Designing a Minibinder for an Enterovibrio Imm33 Protein

How do you grip a surface that is both greasy and charged? This site on the Imm33 domain-containing protein from Enterovibrio offers aromatic and aliphatic side chains, surrounded largely by acids. A binder must cover the nonpolar patch while leaving the polar groups either wet or paired. Every structure and binding effect here is computed, with nothing measured at the bench.

Our target: MTQHTELNGNSSHSPILLGYVIVNKKLIDDGKSIGYFYRETPDSSEDSGWRFFTGEETQEFVDNAENFVLYSASKLAALHPAILPFLGLNAPVELEWYEDDYVLVEEA

Our starting binder, 72 residues long: QLYGRFSKMWFVRQMRLFLRERGIRASRRTLEVARERLIDVFRRKDGPDGPPITYEELFERFEDDLIAIVRQ

This is the structural model for those sequences.
């Protein structure tokens, strides 16, 4: 099994338990890579609070709600397994791709 | 529900990247304050009837103001 990474934070790391995420459609449809993701307070019990981006979007793209979709957290993790070790981190948290892994976006 | 949802977060992220290119680091809180103040500067100079501007154009046009705000 490739997903054995210990998570910092609470034990809520299973994608099945997270419900849905909000994700840039290109991460599902176009084979684009996840370059940035963050967790905020969920909208509801069905919402994980996770939001996923390529990291290269323009502001105009991000402002257009039609570019994003609600998607199963477990299905997204199956498409992009590198995010799996971080899904248990509690909000607020931001991660960005740097060199060969995701790193937390640090405050100054 | 999703309209404008990510606008503030993305603005702050683009501002962070702009400053990083210039060797300037700032906390998320500092950048959120800087966003509010920079929008104020833009509104005072161009007003609500000005043409649309991209965030990169905004940061470039008001770069000195942005850097001054962040370094306070």
């Amino acid at each position: 099994m490739t997903q054995h990474t210990e998570l910092n934070g609470n034990s809520s790391h299973s994608p099945i338990l997270l419900g849905y995420v909000i994700v840039n459609k290109k991460l599902i449809d176009d084979g684009k890579s996840i370059g940035y993701f963050y967790r905020e307070t969920p909208d509801s019990s069905e919402d994980s609070g996770w939001r996923f981006f390529t990291g290269e979007e323009t502001q105009e793209f991000v402002d257009n709600a039609e570019n994003f979709v609600l998607y199963s957290a477990s299905k997204l993790a199956a498409l992009h397994p590198a995010i799996l070790p971080f899904l248990g981190l509690n909000a607020p948290v931001e991660l960005e791709w740097y060199e060969d892994d995701y790193v937390l976006v640090e405050e100054a | 529900q999703l309209y404008g949802r990510f606008s503030k977060m993305w603005f702050v992220r683009q501002m962070r990247l702009f400053l990083r290119e210039r060797g300037i680091r700032a906390s998320r809180r500092t950048l959120e304050v800087a966003r509010e103040r920079l929008i104020d500067v833009f509104r005072r100079k161009d007003g609500p009837d000005g043409p649309p501007i991209t965030y990169e154009e905004l940061f470039e046009r008001f770069e000195d103001d942005l850097i001054a705000i962040v370094r306070q």

The binder presents mainly its first helix. Its Phe6 and Trp10 rest around the target's Phe53, while its arginines reach for nearby acids. Each mutant is built on the current lead and compared with it, beginning with this starting design.

1. The predicted binding call for Gln14→Lys is a loss. In the binder's first helix, Gln14 only grazes the target's Gln59. The mutant cannot be placed reliably, and so faint a contact does not explain why. We keep glutamine.

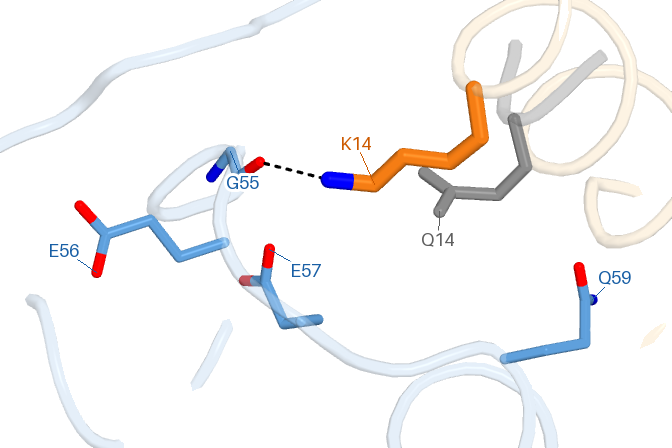
Gln14→Lys near the target's Glu57 and Gln59, with the old side chain gray, the new one orange and target residues blue. Here and below, any dashes link polar atoms that lie close in one sampled model; only those that persist from model to model count as bonds in the text.

2. In the model, Leu2→Lys, Arg16→Val and Arg28→Thr render the binder less sticky. Leu2 and Arg16 normally lean on the target's Ile22 and Val105, while Arg28, in the second helix, pairs with its Glu94 and Glu107. The mutant has no dependable placement, so we cannot apportion blame, and we drop it.

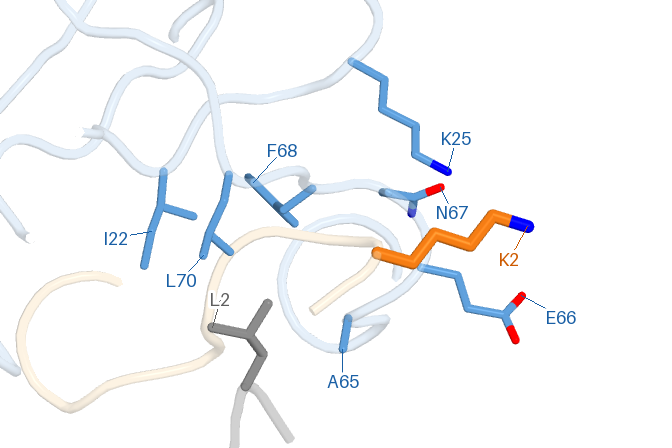
Leu2→Lys, overlaid on the earlier pose, near the target's Ile22, Ala65 and Phe68.

3. Bearing Tyr55→Ser, the binder is predicted to bind far more strongly. The tyrosine, in the third helix, presses against the target's Gln59, whereas serine just brushes it. Meanwhile, the target's Glu96 trades its salt bridge with the binder's Arg20 for bridges with Arg13 and Arg16. Perhaps removing the ring lets the first helix settle better. This becomes the current lead.

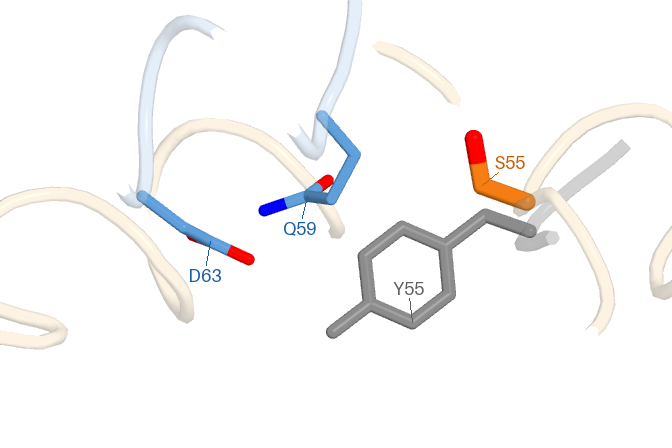
Tyr55→Ser beside the target's Gln59 and Asp63.

4. Think of Leu2→Lys, Phe6→Gln and Arg13→Lys as a large predicted downgrade. In the lead, Phe6 nestles among the target's Ile22, Tyr38, Arg51, Phe53, Val62 and Phe68. Arg13 lies along its Tyr36, hydrogen-bonds to its Gly55 backbone and pairs with Glu96. No trustworthy pose emerges. Polar glutamine probably suits that greasy patch poorly, but the swaps are not separated, and the lead stands.

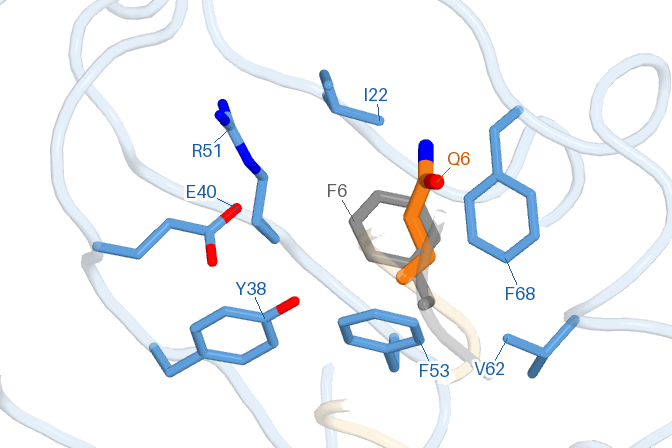
Phe6→Gln among the target's Ile22, Tyr38, Phe53 and Phe68.

5. For Trp10→Tyr, Ala26→Val and Ser55→His, the computed call is a heavy loss. Trp10 spreads across the target's Tyr36, Phe53 and neighbors and hydrogen-bonds to its Glu57 backbone; here tyrosine reaches only Glu57 and Val62. The binder's loop residue 26 loses its faint touch on Ala108, while His55 hydrogen-bonds to the target's Gln59. That bond evidently does not compensate, and we keep none of these swaps.

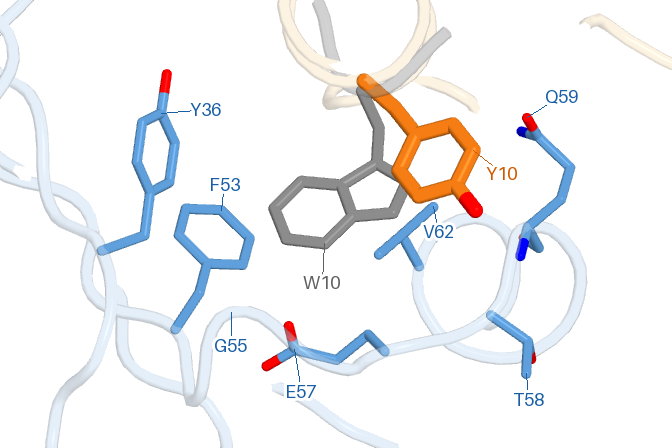
Trp10→Tyr near the target's Tyr36, Phe53, Glu57 and Val62.

6. Phe6→Tyr, Leu17→His and Arg28→Glu leave the modelled binder much less sticky. Tyr6 hydrogen-bonds to the target's Arg51 but lets go of Ile22, Val62 and Phe68. His17 gains a hydrogen bond to the target's Glu96, while Glu28 forfeits the salt bridge to Glu94. Lost nonpolar contact and an acid placed near acids could both contribute. The lead stays.

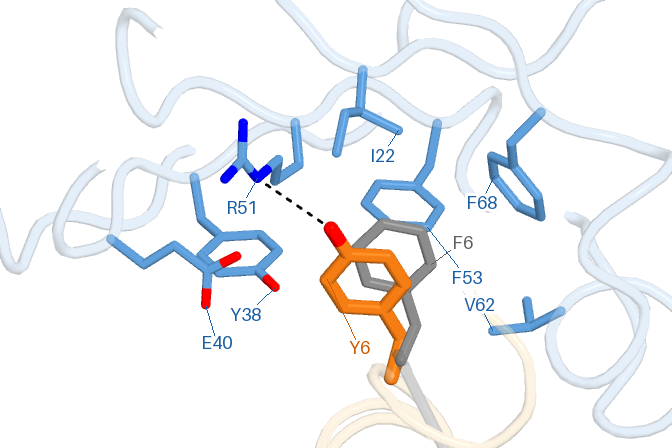
Phe6→Tyr near the target's Ile22, Tyr38, Arg51 and Phe53.

7. With Phe6→Thr and Arg13→Glu, the binder is expected to bind far less strongly. Threonine offers much less surface to the patch around the target's Phe53, and glutamate may repel Glu96, which arginine attracts. Without a credible pose these remain inferences, and we move on with the same lead.

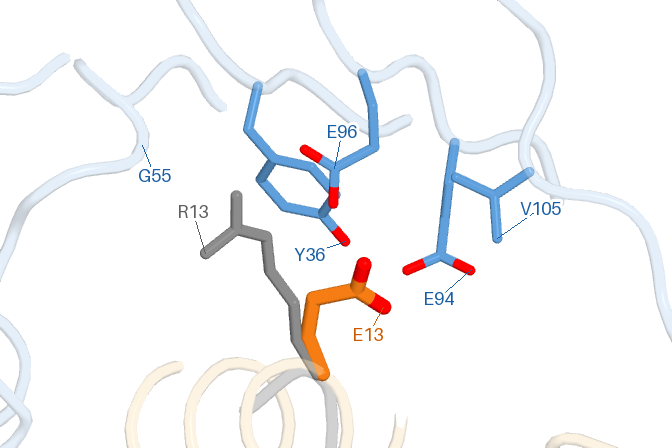
Arg13→Glu, overlaid on the earlier pose, near the target's Tyr36, Gly55 and Glu96.

8. Count Tyr3→His, Arg13→His and Ala26→Leu as a predicted downgrade. His3, like the tyrosine, barely meets the target, and Leu26 finds no lasting partner. His13 retains the target's Tyr36 but loses Gly55 and Glu96, plausibly because it is shorter and mostly uncharged. The binder's Arg20 picks up Glu96, while its Met9 slips off Tyr36 and Phe53. We discard this mutant.

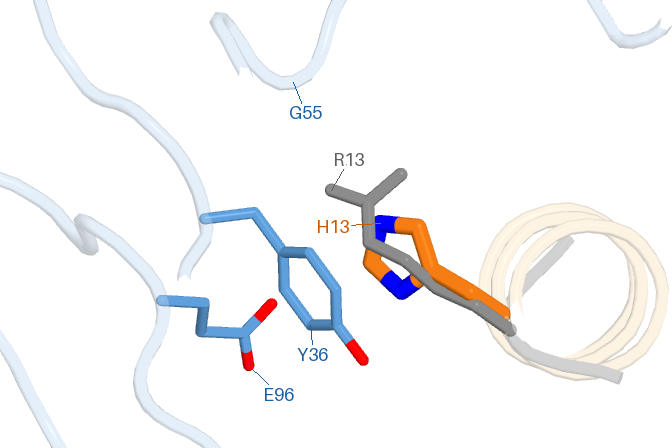
Arg13→His near the target's Tyr36, Gly55 and Glu96.

9. The predicted call for Ser7→Thr is essentially no change. Both residues hydrogen-bond to the target's Asp63 through the side chain and to Gln59 through the backbone. Threonine adds contact with Asp63, amid small gains and losses elsewhere. The shared hydroxyl seems sufficient, and serine stays.

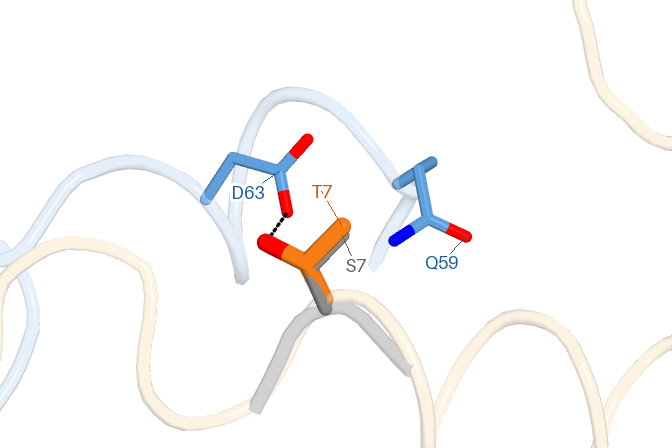
Ser7→Thr beside the target's Gln59 and Asp63.

10. In the calculation, Met9→Ala and Ser55→Thr make the binder far less sticky. Methionine covers the target's Tyr36, Tyr38 and Phe53; alanine scarcely reaches Tyr38, and the binder's Phe6 also loses Tyr38 and Val62. Thr55 skims the target's Gln59 as serine does. Uncovering the aromatic rings is the likelier cause, though it is not isolated. We retain the lead.

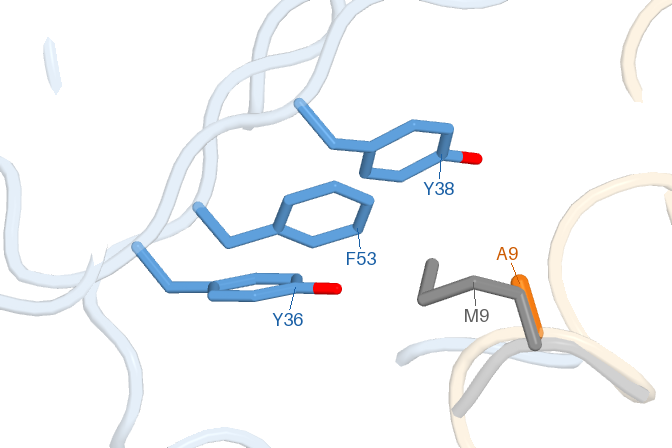
Met9→Ala opposite the target's Tyr36, Tyr38 and Phe53.

11. Carrying Tyr3→His, Phe6→Ile and Trp10→Tyr, the binder is predicted to bind more strongly. His3 now hydrogen-bonds to the target's Val62 backbone and lies against Ala65 and Phe68. Ile6 covers less than phenylalanine but holds Ile22, Arg51 and Phe53. Tyr10 keeps Tyr36, Phe53 and Val62, and hydrogen-bonds to both the backbone and side chain of Glu57. The binder's Met9 shifts from Tyr36 and Phe53 toward Glu94.

Notice that His3 and Tyr10 each appeared in a losing mutant, making different contacts. Their value may depend on their neighbors, so we credit the combination and adopt it as the current lead.

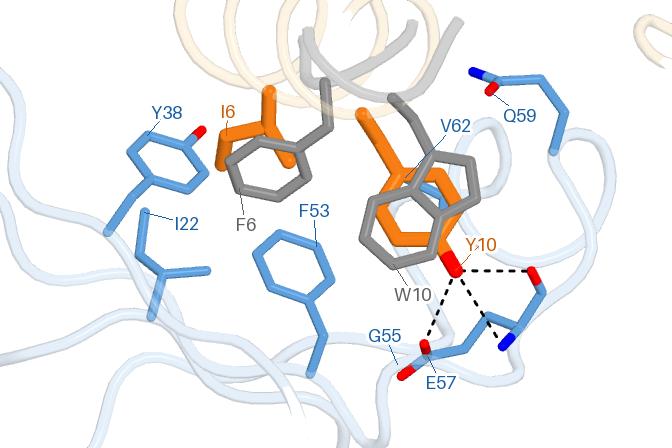
Trp10→Tyr and Phe6→Ile near the target's Ile22, Phe53, Glu57 and Val62.

12. Think of Ser7→Pro, Tyr10→Arg and Arg16→Leu as a steep downgrade in modelled binding. Proline can distort a helix and has no hydroxyl for the target's Asp63. Arginine replaces the ring against its Phe53, and leucine cannot form a salt bridge with its Glu96. Any of these could matter, since the binder's position is left uncertain. The lead holds.

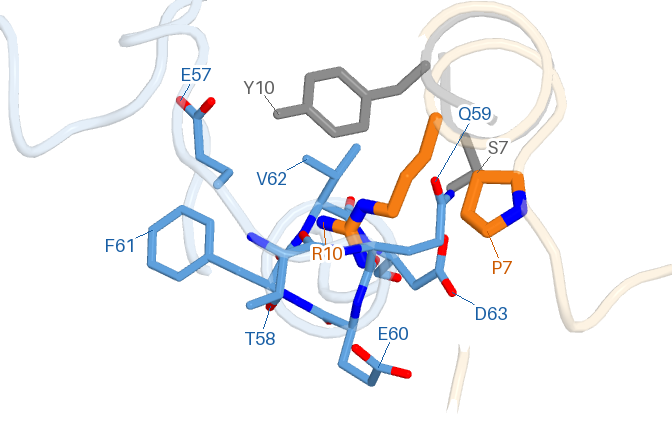
Tyr10→Arg and Ser7→Pro, overlaid on the earlier pose, near the target's Glu57, Gln59, Val62 and Asp63.

13. The computed call for His3→Asp and Arg13→Tyr is a loss. Asp3 gives up histidine's hold on the target's Val62, Ala65 and Phe68. Tyr13 still meets Tyr36 and hydrogen-bonds to Glu96, but loses the Gly55 bond and the salt bridge. The binder's Arg20 replaces Arg16 at Glu96, and its Arg5 releases Glu40. Shifting charge toward negative probably suits this acidic face poorly, and we keep the lead.

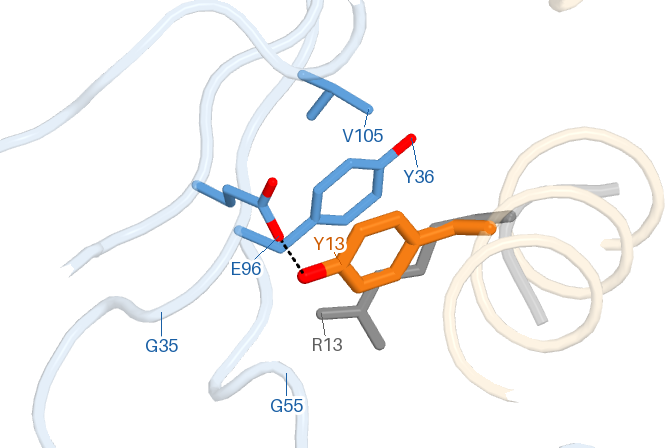
Arg13→Tyr near the target's Tyr36, Gly55 and Glu96.

14. By prediction, Arg28→Tyr leaves the binder about as sticky as before. The salt bridge to the target's Glu94 and the backbone hydrogen bond to Glu107 give way to a glancing touch on Glu107. These peripheral contacts appear dispensable, perhaps because water competes for them. With nothing gained, arginine remains.

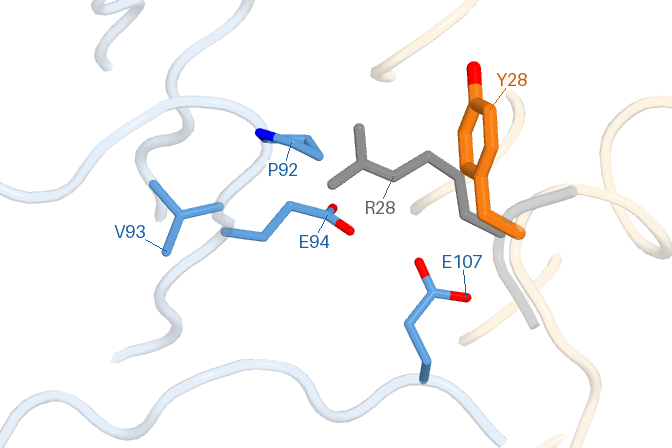
Arg28→Tyr near the target's Glu94 and Glu107.

15. Bearing Ile6→Glu and Phe11→Arg, the binder is expected to bind much less strongly. Glu6 abandons the target's Ile22, Arg51 and Phe53. Arg11 gains a salt bridge to its Asp63 but loses the backbone bond to Gln59, and the binder's His3 comes off Val62 and Phe68. A new ion pair apparently cannot replace the nonpolar anchor, so the lead is unchanged.

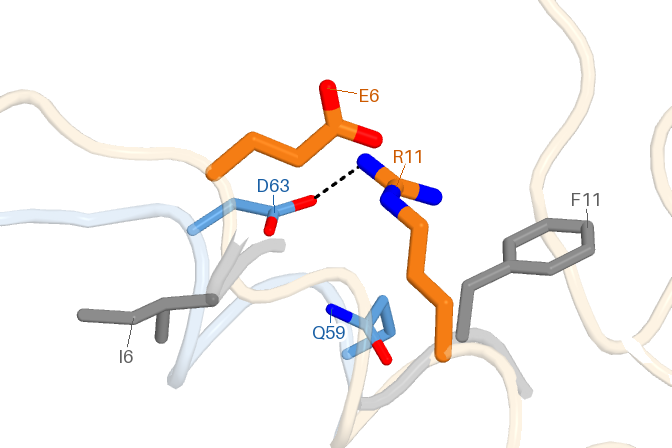
Ile6→Glu and Phe11→Arg, with the old binder overlaid on the new pose, near the target's Gln59 and Asp63.

16. Regard Leu2→Ile and Arg37→Glu as a predicted upgrade. Leucine rests on the target's Ile22, whereas isoleucine only grazes Ile22, Asp43, Asp47 and Arg51. Position 37, in the binder's second helix, has no persistent target contact either way. The contacts do not explain the gain, and we carry both swaps forward.

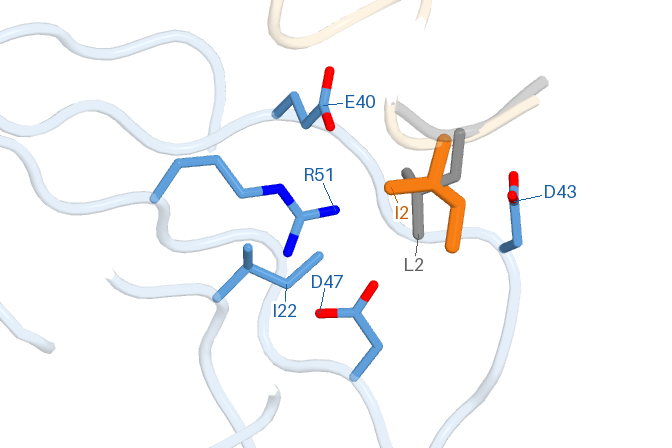
Leu2→Ile near the target's Ile22, Asp43, Asp47 and Arg51.

That mutant is our best overall, with a confidently modelled interface and far better predicted binding than the start. It carries Leu2→Ile, Tyr3→His, Phe6→Ile, Trp10→Tyr, Arg37→Glu and Tyr55→Ser.

Its sequence: QIHGRISKMYFVRQMRLFLRERGIRASRRTLEVAREELIDVFRRKDGPDGPPITSEELFERFEDDLIAIVRQ

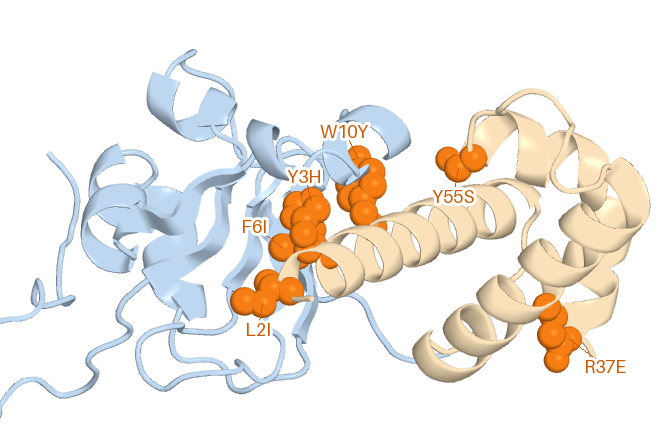
The final complex, with the target pale blue, the binder pale orange and side chains changed from the start as orange spheres.

So what does this target want? The predictions favor a first helix with a nonpolar residue at binder position 6 and an aromatic one at 10, covering the target's Phe53 and its neighbors, with methionine at 9 against Tyr38. The best arrangement has Ile6 and Tyr10 together with His3. Around that core, they favor a small hydroxyl at 7 for the target's Asp63, and arginines at 13 and 16 for its Glu96. In the third helix, serine at 55 gives the clearest single predicted gain, while position 28 in the second tolerates tyrosine.

The predictions disfavor lysine at 14 and, on the less direct evidence of combined swaps, polar residues at 6, alanine at 9, proline at 7, acids at 3, 13 or 28, and any tested replacement for Arg13. Above all, they favor keeping the nonpolar patch covered over trading that cover for another hydrogen bond or salt bridge.